# A two-helix minibinder against a Tenacibaculum histidine kinase

The target is a histidine kinase from Tenacibaculum.

Target sequence: MIQPNLTYIQKLANGDKDFEQQLLAVIQKEFPTEKTLYFNLLKEKKYNELAELIHKIKHKFTILGLEKETILASNFEKDIKEQNFNLQEKFETILNTISDFLTTI

Starting binder, the first baseline: SRPLTREEELEQEEAHIIEMIRDLKEDIEELKEEVEEKLGEVEELLGNPSKELVDRIITLILKIAMYPFLIVEGKKMLREVRRQLREERAQ

Backbone model:
């Protein structure tokens, strides 16, 4: 599995460090809340809302350079609507990897 | 369950990139709608919005800047996958 990275954020910011930090701040503010909500919706078995949340979370996978993991998230999003949890453990591993990455930057 | 051929792997990658671009386009429209709603709230408050409302608007604007960039990168990936598919099919 490739590690999360800032390549896309840095390309978008194009050398503007303040803009780069603003973009990163969006992810650092939203991701912990989204991760917490993911586990809450899963526990409450609100699978349609969970699929909608996974849809939004996967864009953070993309911006952090996790292209194959974005595909996994799209498949899990579809599986959740059928109450198929085969990809759950792998998806949650990606969430934890992103959390760890965000603490190091 | 046989392994996919190189061509089949590329076709699956192409389909995923197309889906990602479509999803991003739809989500951009949703972000724009939310910005309009939040700007309407600023007007209702006679231009005196809370800090939380201002922060939300800024976040939405930053996402509206990010997502089109992801579409551009996705289109670059799509062109490369399609180039590789043409090479694979020509063998």

Every structure here is a computed model, and every verdict on binding was inferred from such models; nothing was measured in a laboratory.

## Leu24 to Phe

The first variant replaced the binder's Leu24, on helix 1, with phenylalanine. The mutation was predicted to be severely damaging. In the baseline, Leu24 rested against the target's His59. With Phe24 the model no longer settled on a trustworthy pose, so no new contacts can be read. Phenylalanine is also nonpolar, so the likelier problem was its bulk, though that is an inference. The baseline stayed as it was.

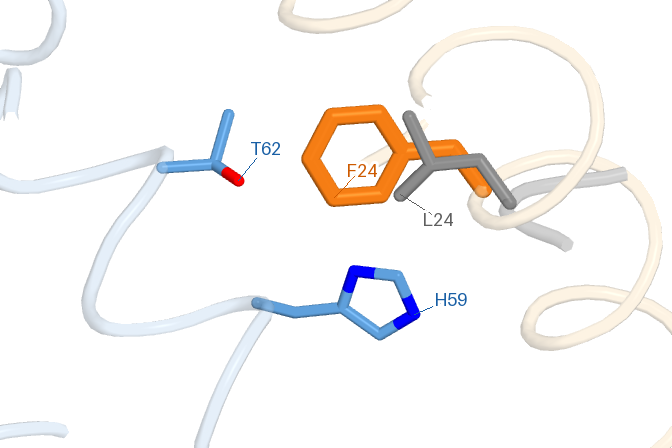
Leu24 to Phe on the binder, old side chain in gray and new one in orange, with the target's His59 and Thr62 in blue. The close-ups each come from a single predicted structure, whose polar contacts are dashed; only those that persist from model to model count as bonds in the text.

## Asp55 to Ile

Next, Asp55 on helix 2 became isoleucine. This was computed to be strongly unfavorable, and the baseline was kept. Asp55 had made only a glancing contact with the target's Lys29, and the variant gave no reliable pose. Isoleucine cannot offer the negative charge that suits a lysine, which may have contributed, but so slight a contact does not account for so large a drop.

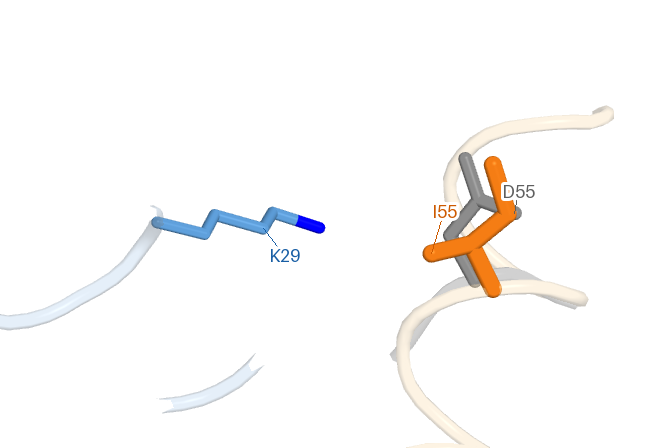
Asp55 to Ile, with the variant laid onto the earlier design's pose and the target's Lys29 shown.

## Leu70 to Glu

Here the binder's Leu70, on helix 2, was exchanged for glutamate. A large loss was predicted, and the mutation was not carried forward. Leu70 had packed against the target's Thr62 and Ile63; once it was Glu70, the binding pose could not be modelled with confidence. A plausible reason is that a charged side chain is a poor partner for the nonpolar Ile63.

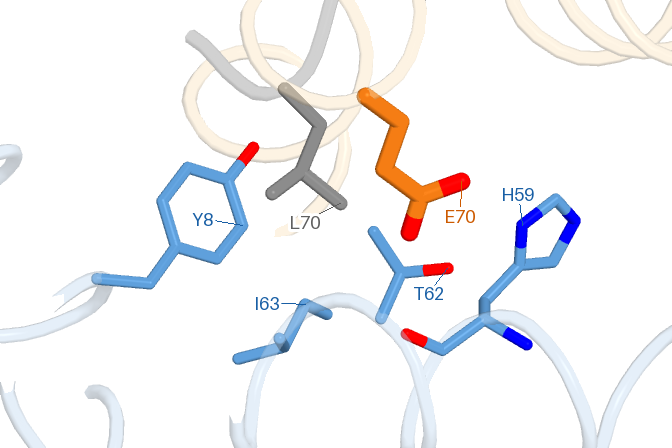
Leu70 to Glu, with the target's Tyr8, His59, Thr62 and Ile63.

## Leu24 to Arg

This variant returned to position 24 on helix 1, now with arginine. It too was predicted to be severely damaging, so leucine remained. The baseline contact was again Leu24 against the target's His59, and again the replacement left no dependable pose. Arginine is both larger than leucine and positively charged, and this part of the target already carries Lys58 and Lys60; repulsion between like charges may have played a part.

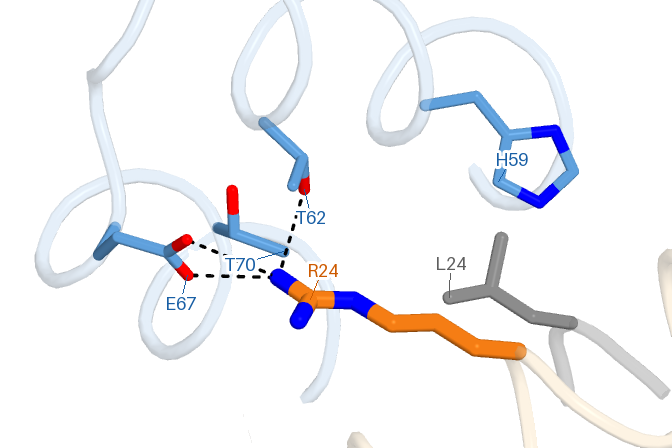
Leu24 to Arg, with the target's His59, Thr62, Glu67 and Thr70.

## Ala65 to Ile

The binder's Ala65, on helix 2, was changed to isoleucine. The mutation was predicted to be advantageous, by a plain margin, and it was carried forward. Alanine had only skimmed the target's Leu12 and Phe19, whereas Ile65 packed firmly on Leu12. The probable reason is size: a larger nonpolar side chain can cover more of a nonpolar neighbor.

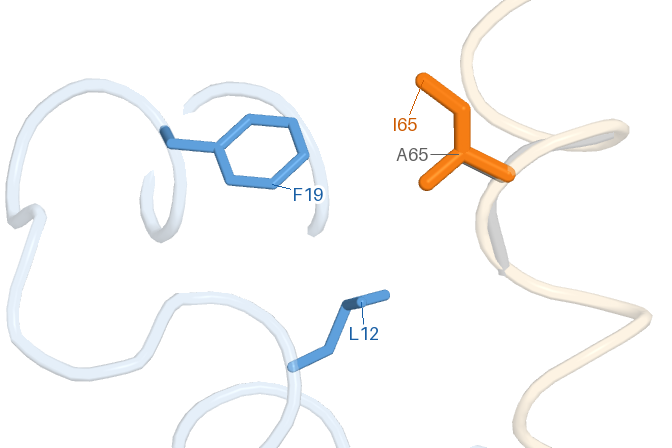
Ala65 to Ile, with the target's Leu12 and Phe19.

## Leu70 to Val

With Ile65 now in the baseline, Leu70 was shortened to valine. The change was computed to be unfavorable, plainly but not drastically, and it was dropped. Leucine had packed on the target's Thr62 and Ile63; valine merely grazed the same two residues. Valine is nonpolar too, so the loss can reasonably be put down to its smaller size.

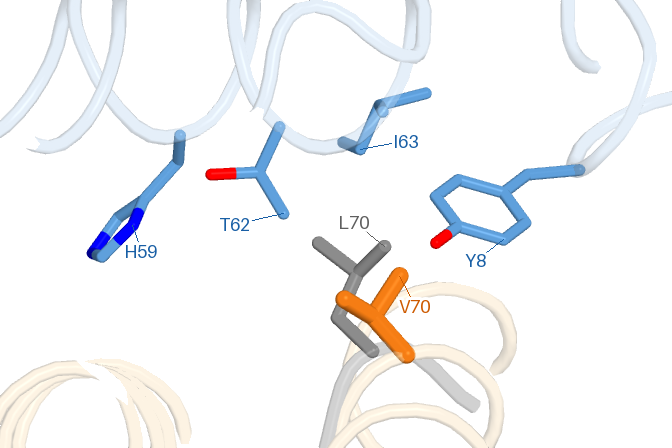
Leu70 to Val, with the target's Tyr8, His59, Thr62 and Ile63.

## Lys63 to Asn

Lys63, on helix 2, became asparagine. This was predicted to be damaging to a moderate degree, and lysine was retained. The baseline Lys63 packed on the target's Val26 and formed a salt bridge with its Glu30, despite sitting near the like-charged Lys60. Asn63 kept only a hydrogen bond to Glu30. Asparagine is neutral and shorter, so it probably gave up charge attraction that mattered more than the relief from Lys60.

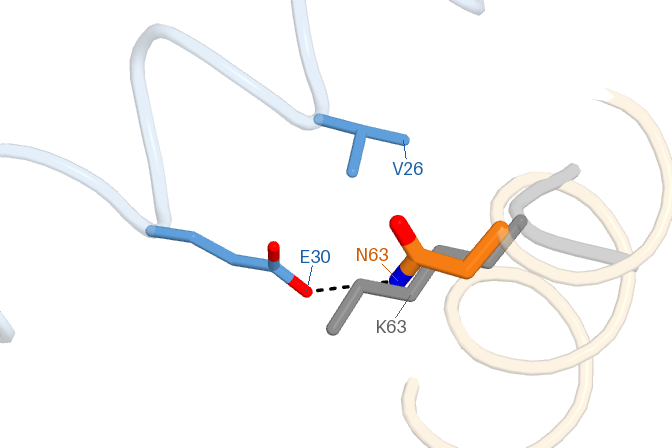
Lys63 to Asn, with the target's Val26 and Glu30.

## Leu70 to Arg

At position 70, arginine was now tried in place of leucine. The variant was predicted to be far weaker than the baseline, which did not change. The packing of Leu70 on the target's Thr62 and Ile63 had no readable replacement, because the model found no convincing pose. As with glutamate, a charge probably fitted badly beside Ile63; since the two charges are opposite, the sign alone does not seem to be the issue.

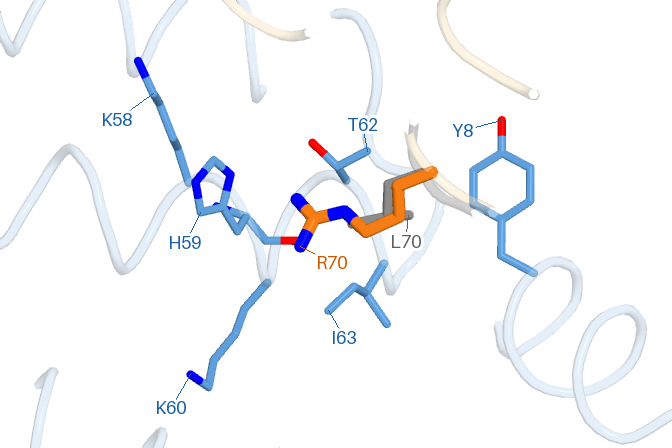
Leu70 to Arg, with the variant laid onto the earlier design's pose and the target's Tyr8, Lys58, His59, Lys60, Thr62 and Ile63 shown.

## Met66 to Ile

Met66, on helix 2, was replaced by isoleucine. The result was computed to be unfavorable, by a clear but not extreme margin, so methionine stayed. Met66 had reached four nonpolar target residues: Leu12, Leu23, Val26 and Ile63. Ile66 packed on just Phe19 and Leu23, and nearby the binder's Leu62 and Lys63 lost their packing on Val26 while Ile65 lost Leu12. Isoleucine is just as greasy but shorter, which may be why it covered less.

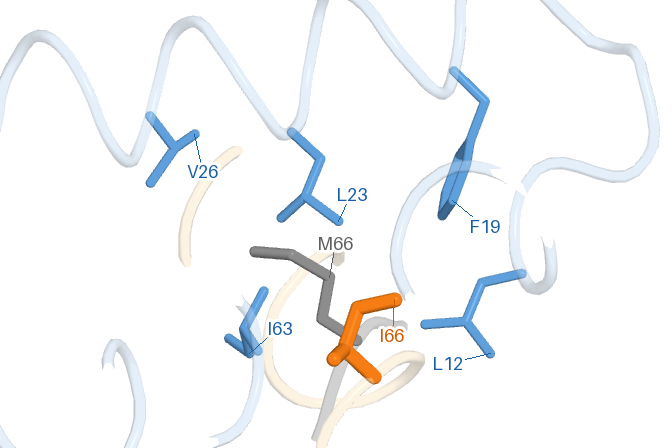
Met66 to Ile, with the target's Leu12, Phe19, Leu23, Val26 and Ile63.

## Glu73 to Pro

Glu73, further along helix 2, was changed to proline. This was predicted to be moderately damaging, and the baseline held. Both side chains packed on the target's Tyr8, and in the variant the binder's Met20 even gained packing on Thr70, so the listed contacts do not explain the decline. A likely cause is that proline disrupts the regular backbone hydrogen bonding of a helix.

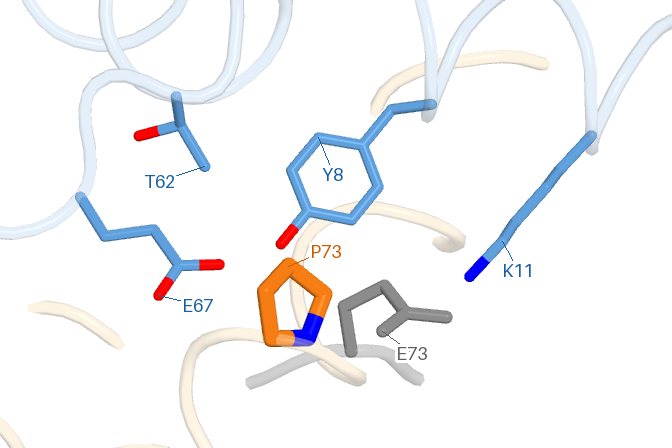
Glu73 to Pro, with the target's Tyr8, Lys11, Thr62 and Glu67.

## Leu70 to Phe

Phenylalanine was then placed at position 70. It was predicted to be severely damaging, and leucine was kept. Locally the exchange looked harmless: Phe70 held the target's Thr62 and Ile63 and added Tyr8. Elsewhere, however, the binder's Arg56 lost its salt bridge with Glu30, and Leu62 and Lys63 lost their packing on Val26. The larger ring may have shifted the helix enough to cost those contacts.

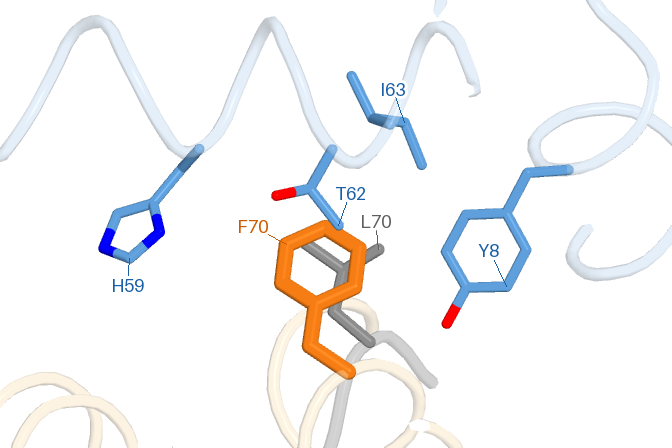
Leu70 to Phe, with the target's Tyr8, His59, Thr62 and Ile63.

## Met20 to Arg

On helix 1, the binder's Met20 became arginine. The mutation was predicted to be highly advantageous and joined Ile65 in the baseline. Methionine had only brushed the target's Thr62 and Thr70. Arg20 packed on Thr62 and formed a salt bridge with Glu67, so attraction between opposite charges is the natural explanation.

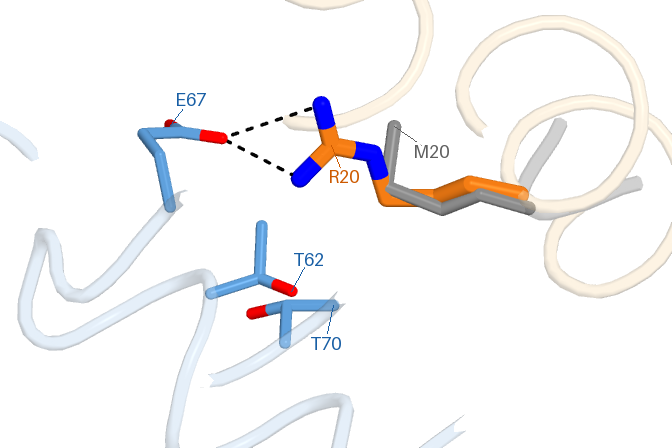
Met20 to Arg, with the target's Thr62, Glu67 and Thr70.

## Gly47 to Arg

Gly47, in the loop between the helices, was also changed to arginine. It was predicted to be tolerated, with a result about level with the baseline, and was not adopted. Neither glycine nor arginine made a lasting contact with the target, which fits the absence of any real effect.

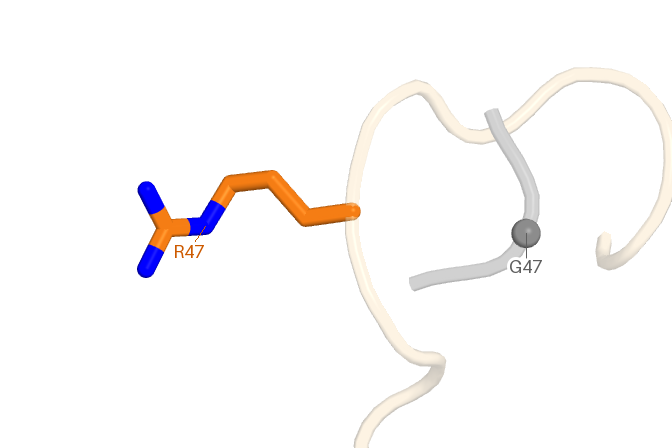
Gly47 to Arg, with the old binder laid onto the new pose and no target residue close enough to be drawn.

## Leu70 to Phe, with Ile65 and Arg20 in place

The same phenylalanine was tested again, this time beside Arg20. Once more it was computed to be strongly unfavorable, and Leu70 remained. Phe70 again packed on the target's Tyr8, Thr62 and Ile63, and the binder's Asp27 and Leu62 gained packing on His59 and Leu23. Against that, Arg20 lost Thr62, Lys63 lost Val26 and Ile65 lost Leu12. The ring's size may again have disturbed its surroundings, though the mixed contacts do not settle the matter.

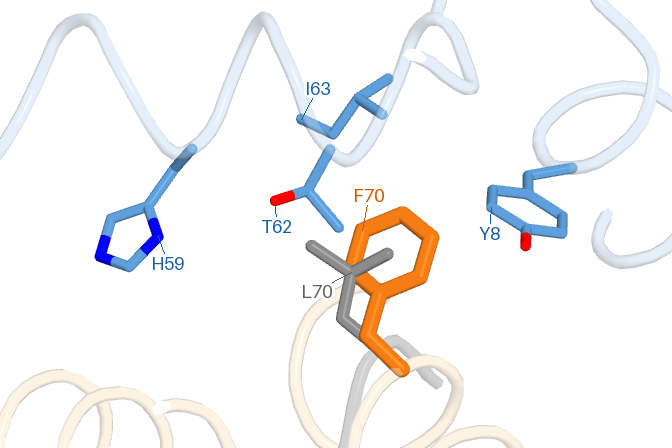
Leu70 to Phe in the baseline carrying Arg20, with the target's Tyr8, His59, Thr62 and Ile63.

## Pro68 to Lys

Pro68, within helix 2, was replaced by lysine. The variant was predicted to be advantageous, by a plain margin, and the mutation was carried forward. Neither side chain had a steady target contact. Around it, Leu70 gained packing on the target's Tyr8, while Arg56 lost its salt bridge with Glu30, Ile65 lost Phe19 and Met66 lost Leu12. Those changes do not explain a gain; a more regular helix without proline might.

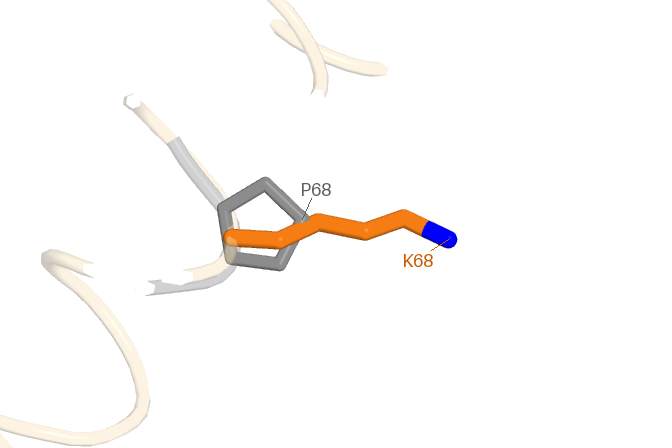
Pro68 to Lys, with no target residue close enough to be drawn.

## Leu70 to Asn

Against the baseline with Ile65, Arg20 and Lys68, Leu70 was turned into asparagine. A large loss was predicted, and the baseline stood. Leu70 now packed on the target's Tyr8, Thr62 and Ile63. Asn70 kept Tyr8 and Thr62, and its backbone hydrogen-bonded to Tyr8, but Ile63 was lost; the binder's Met66 picked up Ile27. A polar side chain probably made a poor substitute beside Ile63.

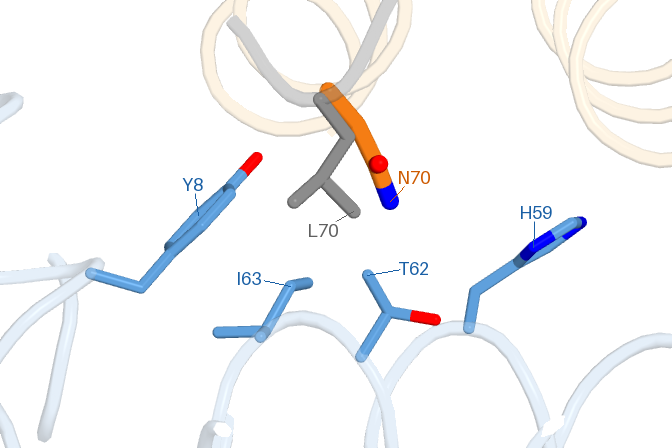
Leu70 to Asn, with the target's Tyr8, His59, Thr62 and Ile63.

## Leu24 to Lys

Lysine was the next residue placed at position 24. It was predicted to be severely damaging, so Leu24 was kept. On paper, Lys24 had more contacts, packing on and hydrogen-bonding to the target's His59 and Thr62. Arg20 meanwhile exchanged Thr62 for Thr70, and Asp27 gained packing on His59. Positive charge near Lys58 and Lys60 may again have been unwelcome, but the contacts alone would not have foretold so large a drop.

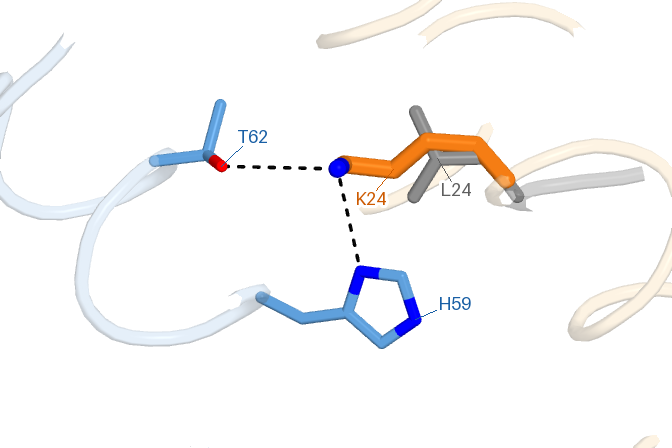
Leu24 to Lys, with the target's His59 and Thr62.

## Arg20 to Tyr

Finally, Arg20 was exchanged for tyrosine. The mutation was predicted to be tolerated, roughly matching the baseline, and arginine was kept. Tyr20 gave up the salt bridge with the target's Glu67 but packed on Lys58, His59, Thr62 and Thr70 and hydrogen-bonded to His59 and Thr62. Its broad, partly polar ring seems to have compensated for the missing charge.

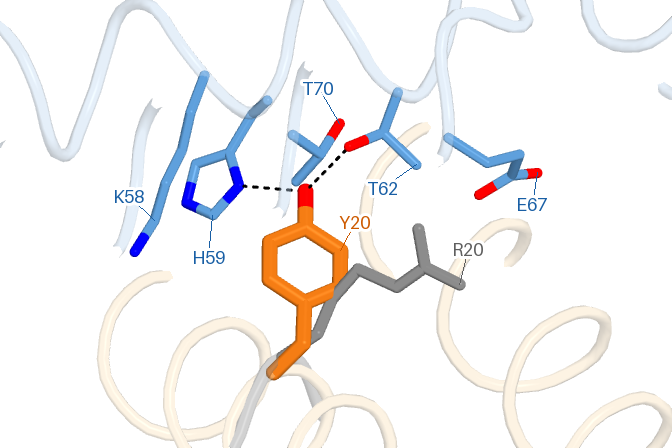
Arg20 to Tyr, with the target's Lys58, His59, Thr62, Glu67 and Thr70.

## The best design

The best design carried Ala65 to Ile, Met20 to Arg and Pro68 to Lys, and was predicted to be far better than the starting binder.

Best binder sequence: SRPLTREEELEQEEAHIIERIRDLKEDIEELKEEVEEKLGEVEELLGNPSKELVDRIITLILKIIMYKFLIVEGKKMLREVRRQLREERAQ

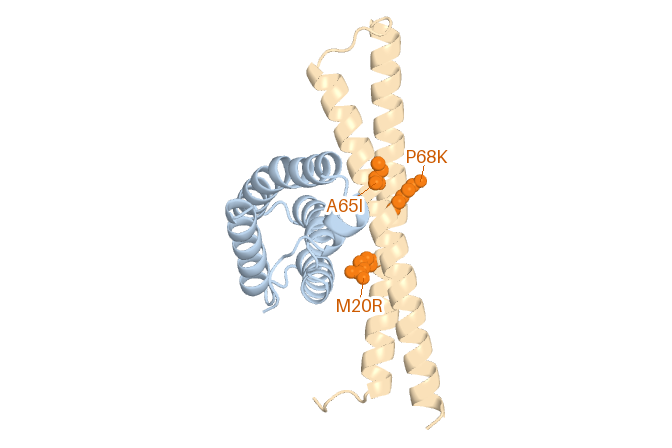
The whole complex, target in pale blue and binder in pale orange, with the side chains that differ from the start as orange spheres.

## What this target wants from a binder

The predictions favor a nonpolar core on helix 2 of the binder, set against the target's Tyr8, Leu12, Leu23, Val26 and Ile63. Position 70 is the most exacting: leucine beat a shorter valine, a bulkier phenylalanine, and polar or charged residues. Position 66 favors the long, flexible methionine over isoleucine, and position 65 favors isoleucine over alanine, next to Leu12.

Charge pays where the target offers a partner. Arginine at 20 can meet Glu67, although tyrosine did about as well by spreading over neighboring residues, and lysine at 63 suits Glu30 better than asparagine does. At position 24, beside His59, leucine is favored; phenylalanine, arginine and lysine all fared far worse, so both added bulk and positive charge are best avoided there.

Proline looks unwelcome within helix 2: removing it at 68 helped and adding it at 73 hurt, though the contacts explain neither result. Asp55 is also best left alone, for reasons the models leave unclear. The broader lesson is that counting contacts is not enough, since phenylalanine at 70 and lysine at 24 both gained some near the mutation and were still predicted to be much worse.